Interviewer: A charged helix, the exposed edge of a strand and a loop between them: how does one binder satisfy salt bridges, backbone hydrogen bonds and nonpolar packing at once? The target is an acylphosphatase from Lactobacillales, and the binder is a nanobody.

Target: MRKKLVFHGKLSEGGVKYVAQRYAMQFHLTGVSSRGPEGTVVAEVQGNEDAIDQFKKKMAAGNQFFSVDKIDEETIPEIDEKMFRIG

Starting nanobody: QVQLVESGGGSVQAGGSLRLSCAASGSIFRIPVMGWYRQAPGKQRELVAAITDNGGTNYADFVKGRFTISRDNAKNTVYLQMNSLKPEDTAVYYCKAPVITSKSSYTWTAYWGQGTQVTVSS

Backbone model:
Amino acid sequence: MRKKLVFHGKLSEGGVKYVAQRYAMQFHLTGVSSRGPEGTVVAEVQGNEDAIDQFKKKMAAGNQFFSVDKIDEETIPEIDEKMFRIG
Amino acid sequence: QVQLVESGGGSVQAGGSLRLSCAASGSIFRIPVMGWYRQAPGKQRELVAAITDNGGTNYADFVKGRFTISRDNAKNTVYLQMNSLKPEDTAVYYCKAPVITSKSSYTWTAYWGQGTQVTVSS
């Protein structure tokens, strides 16, 4: 399955797009992360549903540089891709 | 209608220990992760530790080895055992959790406690 996730919070520091890429690779997800409007980070993630849940939990935990206050999600069509890229 | 309530803060001498607790109450379907953040005067709020609903833990580099996070899923409560406390650990400690209030929710929204003061004197 593929999901569009919009992360809200204190996301200006901490290289959040790269953190998302690292977690996606860890859980064998493909997709893309990019900056969204109004300080958000948008990630499209594709793979196993349990892997997407693990990705969401890792992002929601944050780290010492960023925090997540809200995650919006939407199921979107799958695409043929092999990697998780930075958009 | 979700509340997070911290307790266990206070004053202690350097080298001492404290145990923080945070209980979530209200309309709760799932709490995927619970965590502790801290904010010292003049600093940004930062993650201390987090624990997932299946027991996975994550610690900030500065607290590994001294603090232990745990949770009781039946009580929707997270704990932070803080040992070998140092003056630099002085901060307001906040509980944070994304709480899912219904099975059909498409949004994870974080709730924060009011914070509990921890003061470590030399």

Designer: It divides the work. CDR1 and CDR2 face the target's helix around D53, K57 and A61, while CDR3 pairs with the target's strand from D69 to E73. Numbering is sequential along each chain, with no antibody scheme. All structures and outcomes here are computed by a model, not measured.

Interviewer: Does A110G, in CDR3, weaken or strengthen the predicted grip?

Designer: It weakens it greatly. Glycine keeps the backbone hydrogen bond to target D69 but gives up alanine's packing there. Binder K96 also loses its bond to target A60, which binder P98 now touches. Glycine's flexibility may loosen the strand pairing.

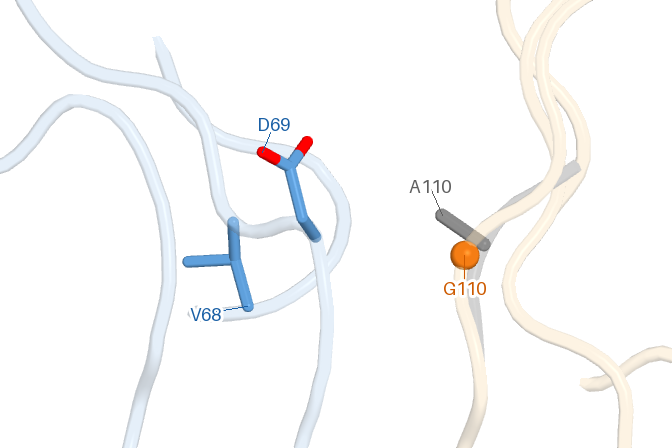
A110G beside target V68 and D69, with the old side chain gray, the new one orange and target residues blue. Dashes in these pictures mark polar contacts in a single prediction; some don't hold up in repeat predictions, and the text doesn't count them.

Interviewer: If R30L, in CDR1, were the only difference from the running best, would predicted binding stay the same?

Designer: No, it would fall sharply. Arginine forms a salt bridge with target D53, despite the like charge of target K57 nearby. Leucine cannot make that bridge, and the model finds no reliable placement for the binder.

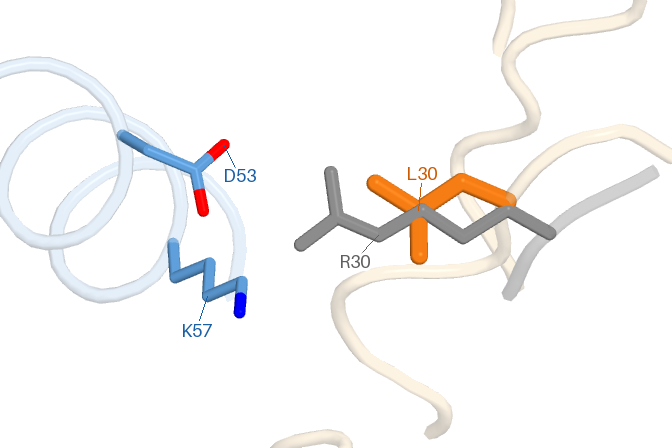
R30L with target D53 and K57.

Interviewer: Gain, loss or no change from Y106W, in CDR3?

Designer: A large predicted loss. Tryptophan keeps the backbone bond to target E73 and adds packing on it, while binder K96 loses its bond to target A60. Extra contact is no guarantee; the larger ring may be awkward to accommodate.

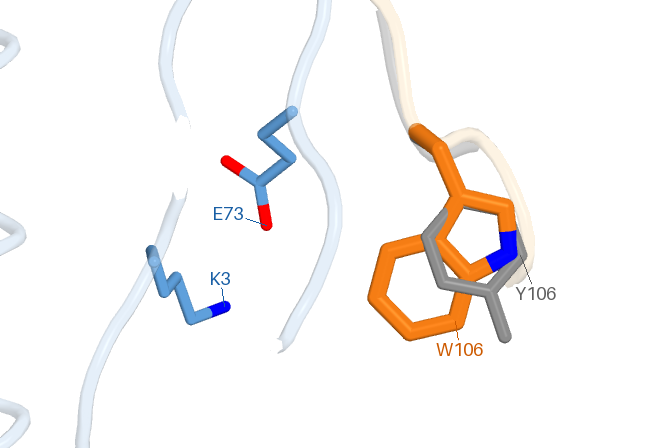
Y106W with target K3 and E73.

Interviewer: Does P32N, in CDR1, loosen or tighten the modelled hold?

Designer: It loosens it severely. Proline rests against target K57, and with asparagine the binding arrangement becomes uncertain. Proline probably supplies both a nonpolar surface and a stiffened loop.

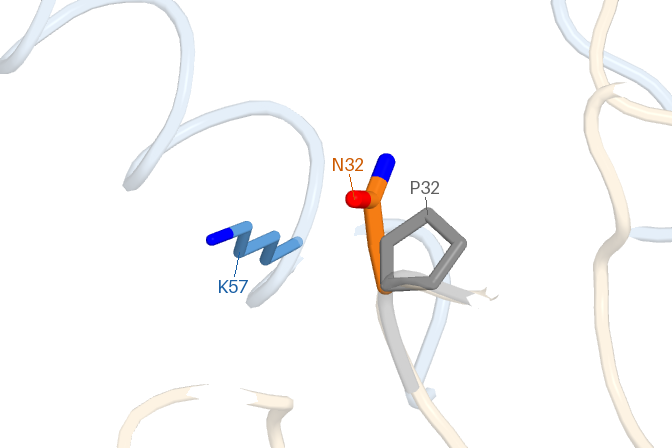
P32N with target K57.

Interviewer: With A110R alone, would predicted binding hold steady?

Designer: No, it would drop steeply. Alanine packs and pairs with target D69. Arginine might seem a natural partner for that acid, yet no dependable complex emerges. Perhaps its charge sits badly near binder K96 and target K70.

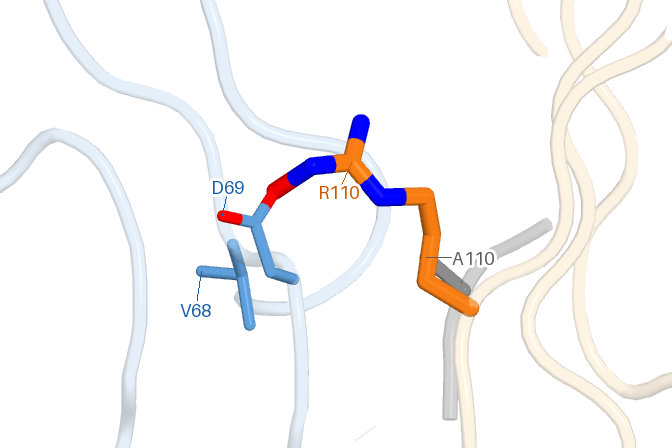
A110R with target V68 and D69.

Interviewer: Gain, loss or no change from W108Y, in CDR3?

Designer: A heavy predicted loss. Tryptophan lies against target K56, K57, A60 and I71 and pairs with the I71 backbone, spanning helix and strand. Tyrosine leaves the docking unresolved, suggesting that its smaller ring cannot fill that space.

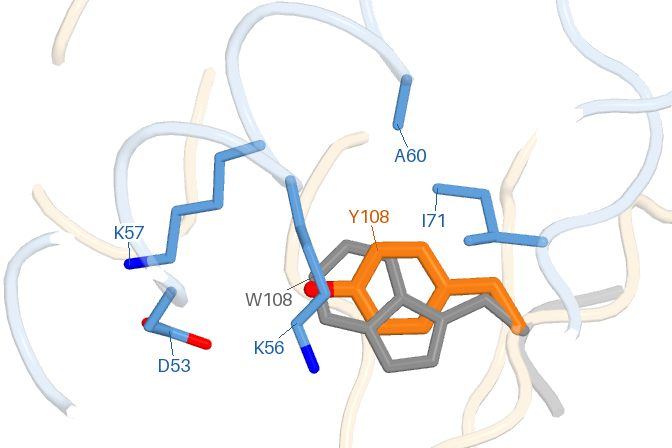
W108Y with target D53, K56, K57, A60 and I71.

Interviewer: Does A50L, in CDR2, weaken or strengthen predicted binding?

Designer: It weakens it greatly. Alanine meets target A61, and with leucine the model cannot place the binder convincingly. Two alanines allow a close approach that leucine probably obstructs.

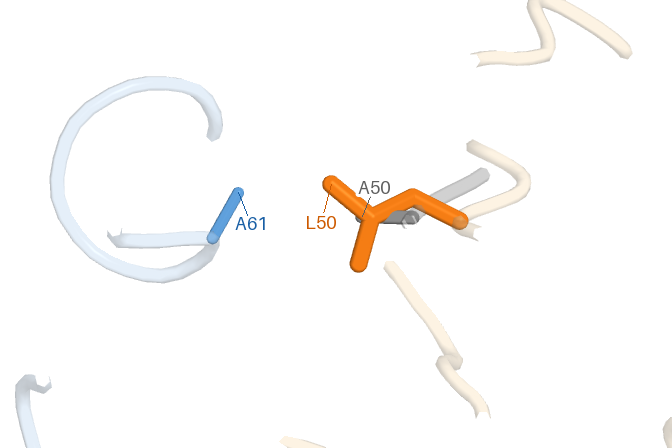
A50L with target A61.

Interviewer: If the binder's own D53E, in CDR2, were the only change, would predicted binding be the same?

Designer: No, it would be far lower. The aspartate forms a salt bridge with target K57. Glutamate keeps the charge but yields no trustworthy complex, so reach seems to matter too.

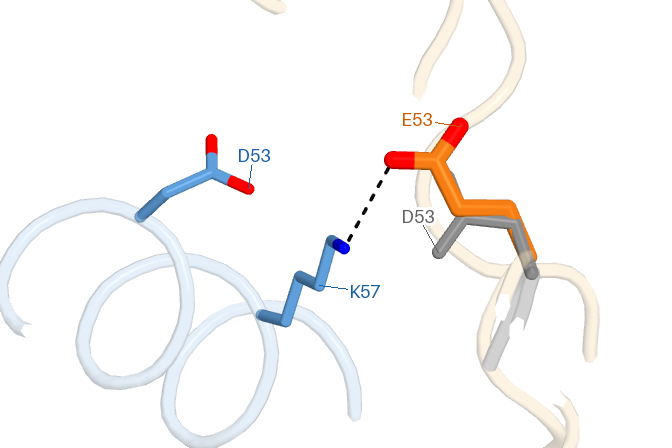
Binder D53E with target D53 and K57.

Interviewer: Gain, loss or no change from R30S?

Designer: A large predicted loss. Serine is short and uncharged, and the binder's position becomes uncertain, as with leucine. Polarity alone apparently cannot replace the salt bridge to target D53.

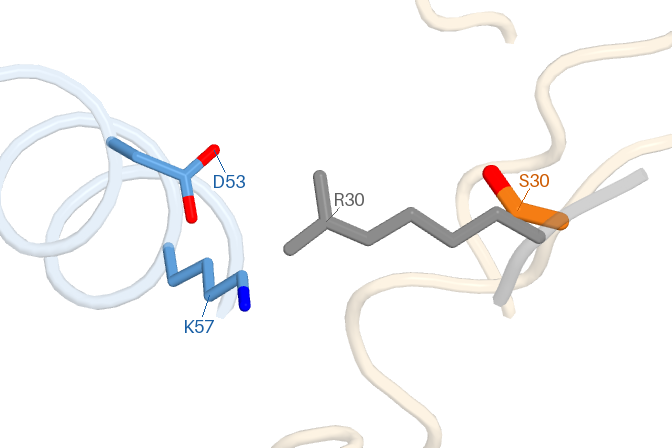
R30S with target D53 and K57.

Interviewer: Does Y106T weaken or strengthen the predicted grip?

Designer: It strengthens it, and this design becomes the running best. The backbone bond to target E73 remains. Threonine is compact and favors strands, which may suit this spot better than a ring. Binder K96 loses its bond to target A60 here too, so that loss alone hardly explains the tryptophan result.

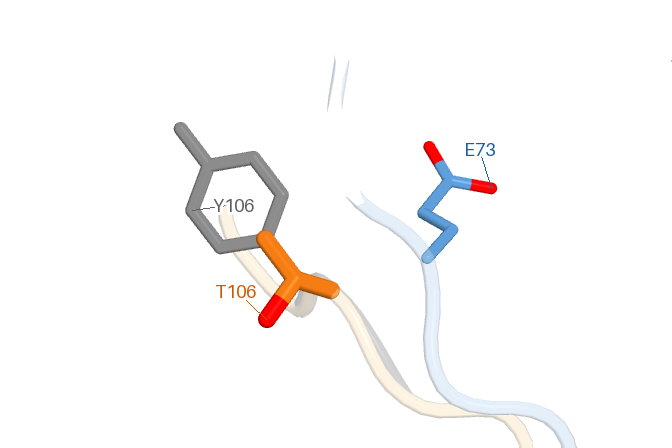
Y106T with target E73.

Interviewer: With only K96R added, in CDR3, would predicted binding remain the same?

Designer: No, it would decrease sharply. In the running best, lysine bonds to the backbone of target V68 and forms a salt bridge with target D69. Arginine bonds to the target's A60 and V68 backbones but lacks the bridge. Its broader tip probably fits differently.

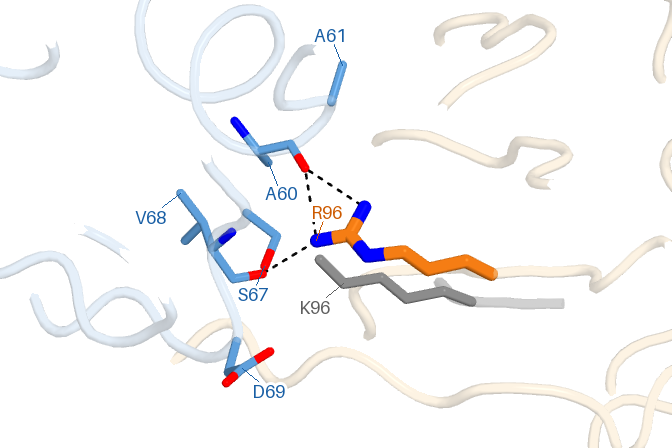
K96R with target A60, A61, S67, V68 and D69.

Interviewer: Gain, loss or no change from V33D, in CDR1?

Designer: A steep predicted loss. Valine sits against target K57 and A61, and aspartate gives no credible docking. Even with a lysine nearby, burying a charge against this patch is probably costly.

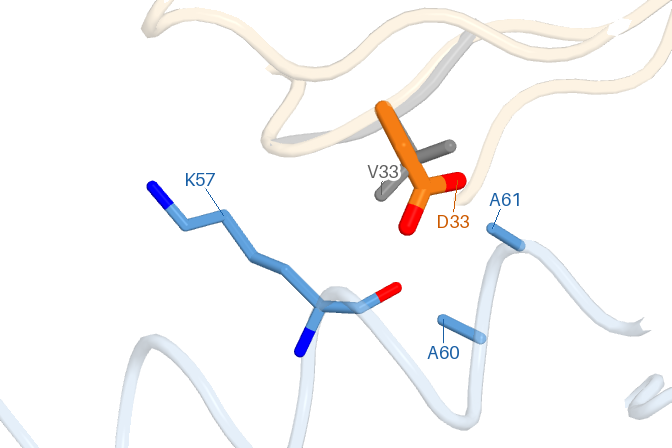
V33D laid onto the earlier design's pose, with target K57, A60 and A61.

Interviewer: Does V99I, in CDR3, loosen or tighten the modelled hold?

Designer: It tightens it, so V99I joins Y106T in the running best. Neither valine nor isoleucine touches the target consistently, and the contacts leave the gain unexplained.

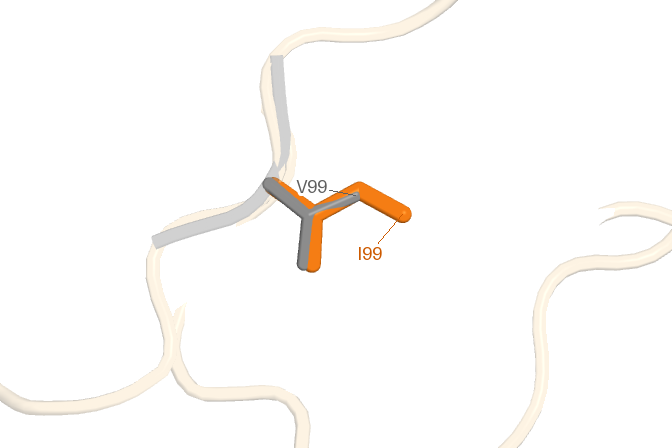
V99I, with no target residue close enough to draw.

Interviewer: If V33Y were the only difference, would predicted binding stay level?

Designer: No, it would fall a long way. Tyrosine touches target A60 and A61 and bonds to the A60 backbone, but valine's contact with target K57 goes, as does binder A50's with target A61. The ring may prop the surfaces apart.

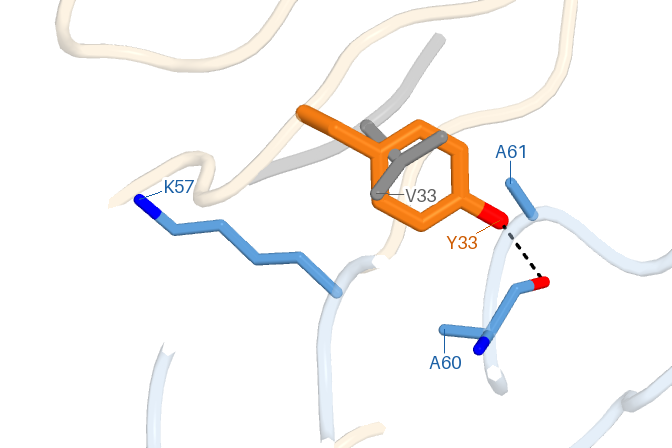
V33Y with target K57, A60 and A61.

Interviewer: Gain, loss or no change from N58D, in CDR2?

Designer: Essentially no predicted change, so it is not kept. A bond to the backbone of target G62 gives way to a salt bridge with target K58. Binder P98 and T106 gain packing on target A60 and E73 respectively, while binder V33 and A50 lose helix contacts. These trades may cancel.

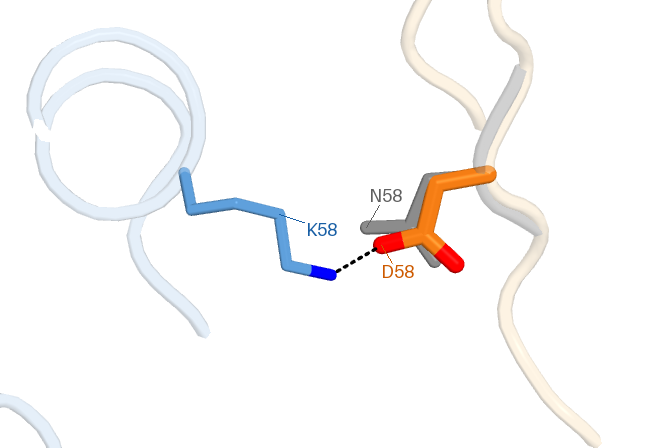
N58D with target K58, the old binder laid onto the new pose.

Interviewer: Does R30Y weaken or strengthen predicted binding?

Designer: It weakens it greatly. Tyrosine hydrogen bonds to target K57 but loses the bridge to target D53. Leucine, serine and tyrosine all lack arginine's charge, the likeliest common cause.

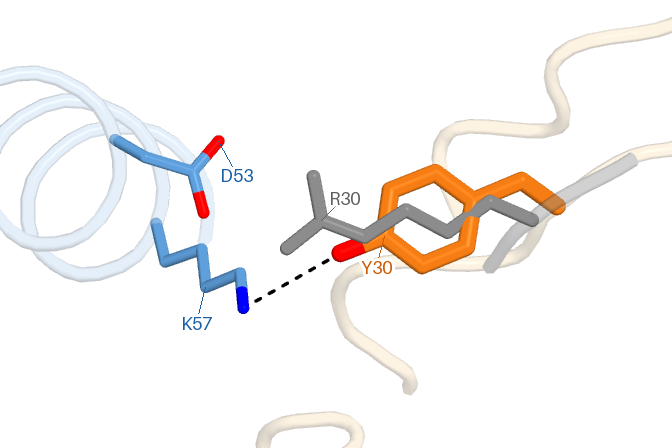
R30Y with target D53 and K57.

Interviewer: With A110Y alone added, would predicted binding remain the same?

Designer: Yes, about the same, and alanine stays. Tyrosine packs against target A60, V68, D69 and K70 and bonds to the A60 backbone, but the backbone pairing with D69 disappears. Bulk evidently can fit here, with new packing perhaps offsetting the lost bond.

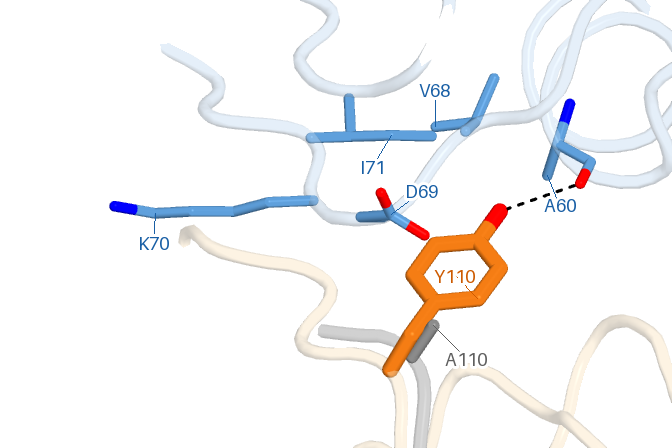
A110Y with target A60, V68, D69, K70 and I71.

Interviewer: Gain, loss or no change from P98L, in CDR3?

Designer: A predicted gain, and it is carried forward. Proline only grazes target A60, while leucine brushes A60, V68, D69 and K70. Binder T106 trades its backbone bond to target E73 for packing. Leucine may fill spare room or relax the loop, though such light contacts leave the cause uncertain.

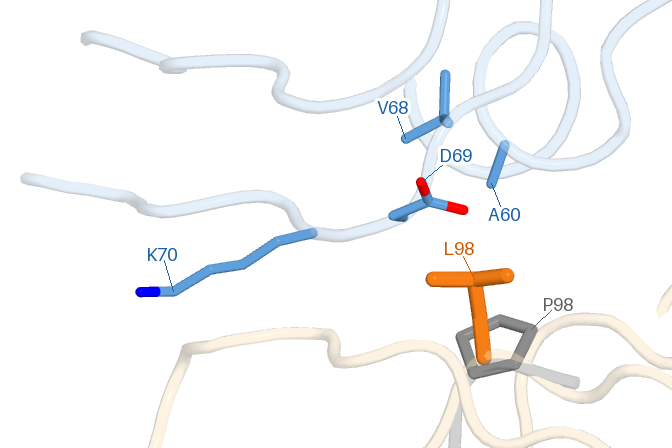
P98L with target A60, V68, D69 and K70.

Interviewer: Does F29Y, in CDR1, weaken or strengthen the predicted grip?

Designer: Neither, it is essentially unchanged, and phenylalanine stays. Neither ring has a lasting contact with the target. Binder T107 loses its hydrogen bond to target D72 at no evident cost.

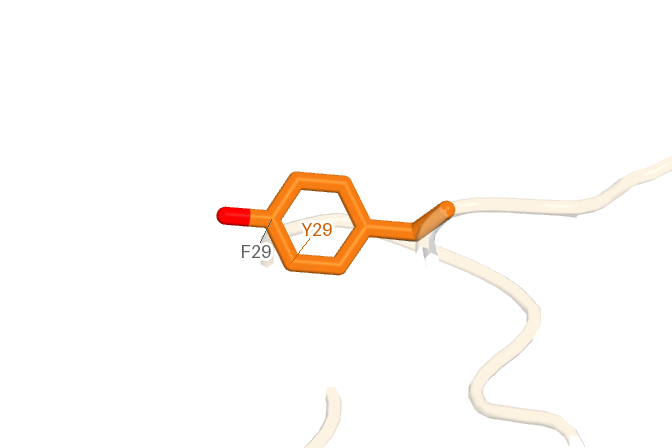
F29Y, with no target residue near enough to show.

Interviewer: Which design is best overall?

Designer: The one carrying P98L+V99I+Y106T, all in CDR3. Its predicted binding is far better than the start's, and its interface is modelled with confidence.

Final nanobody: QVQLVESGGGSVQAGGSLRLSCAASGSIFRIPVMGWYRQAPGKQRELVAAITDNGGTNYADFVKGRFTISRDNAKNTVYLQMNSLKPEDTAVYYCKALIITSKSSTTWTAYWGQGTQVTVSS

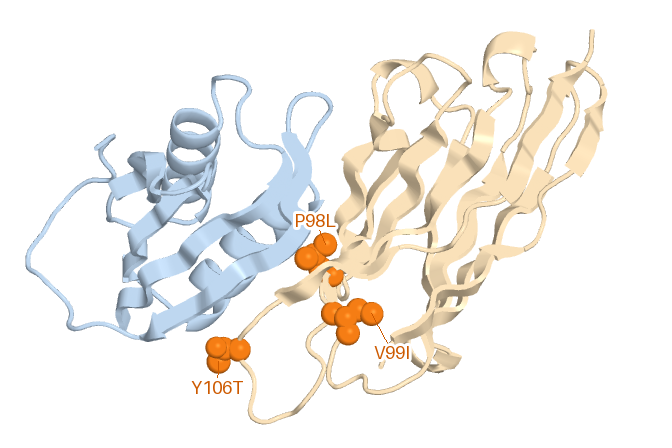
The whole final complex, target pale blue and binder pale orange, with side chains that differ from the start as orange spheres.

Interviewer: What does this target want from a binder?

Designer: Along the helix, the predictions favor precise charge partners: binder R30 for target D53, and binder D53 for target K57. They favor compact nonpolar residues, binder P32, V33 and A50, against the target's K57, A60 and A61 patch, with binder W108 spanning helix and strand.

Along the strand, they favor backbone pairing through binder W108 and A110, and lysine at binder 96 for target V68 and D69. The computed gains come from tuning around those anchors, with threonine at binder 106, leucine at 98 and isoleucine at 99.

They disfavor bulk at binder 33, 50 and 106, an acid at 33, glycine or arginine at 110, and losing the charge at 30. Even conservative swaps at binder 53, 96 and 108 are predicted to be costly.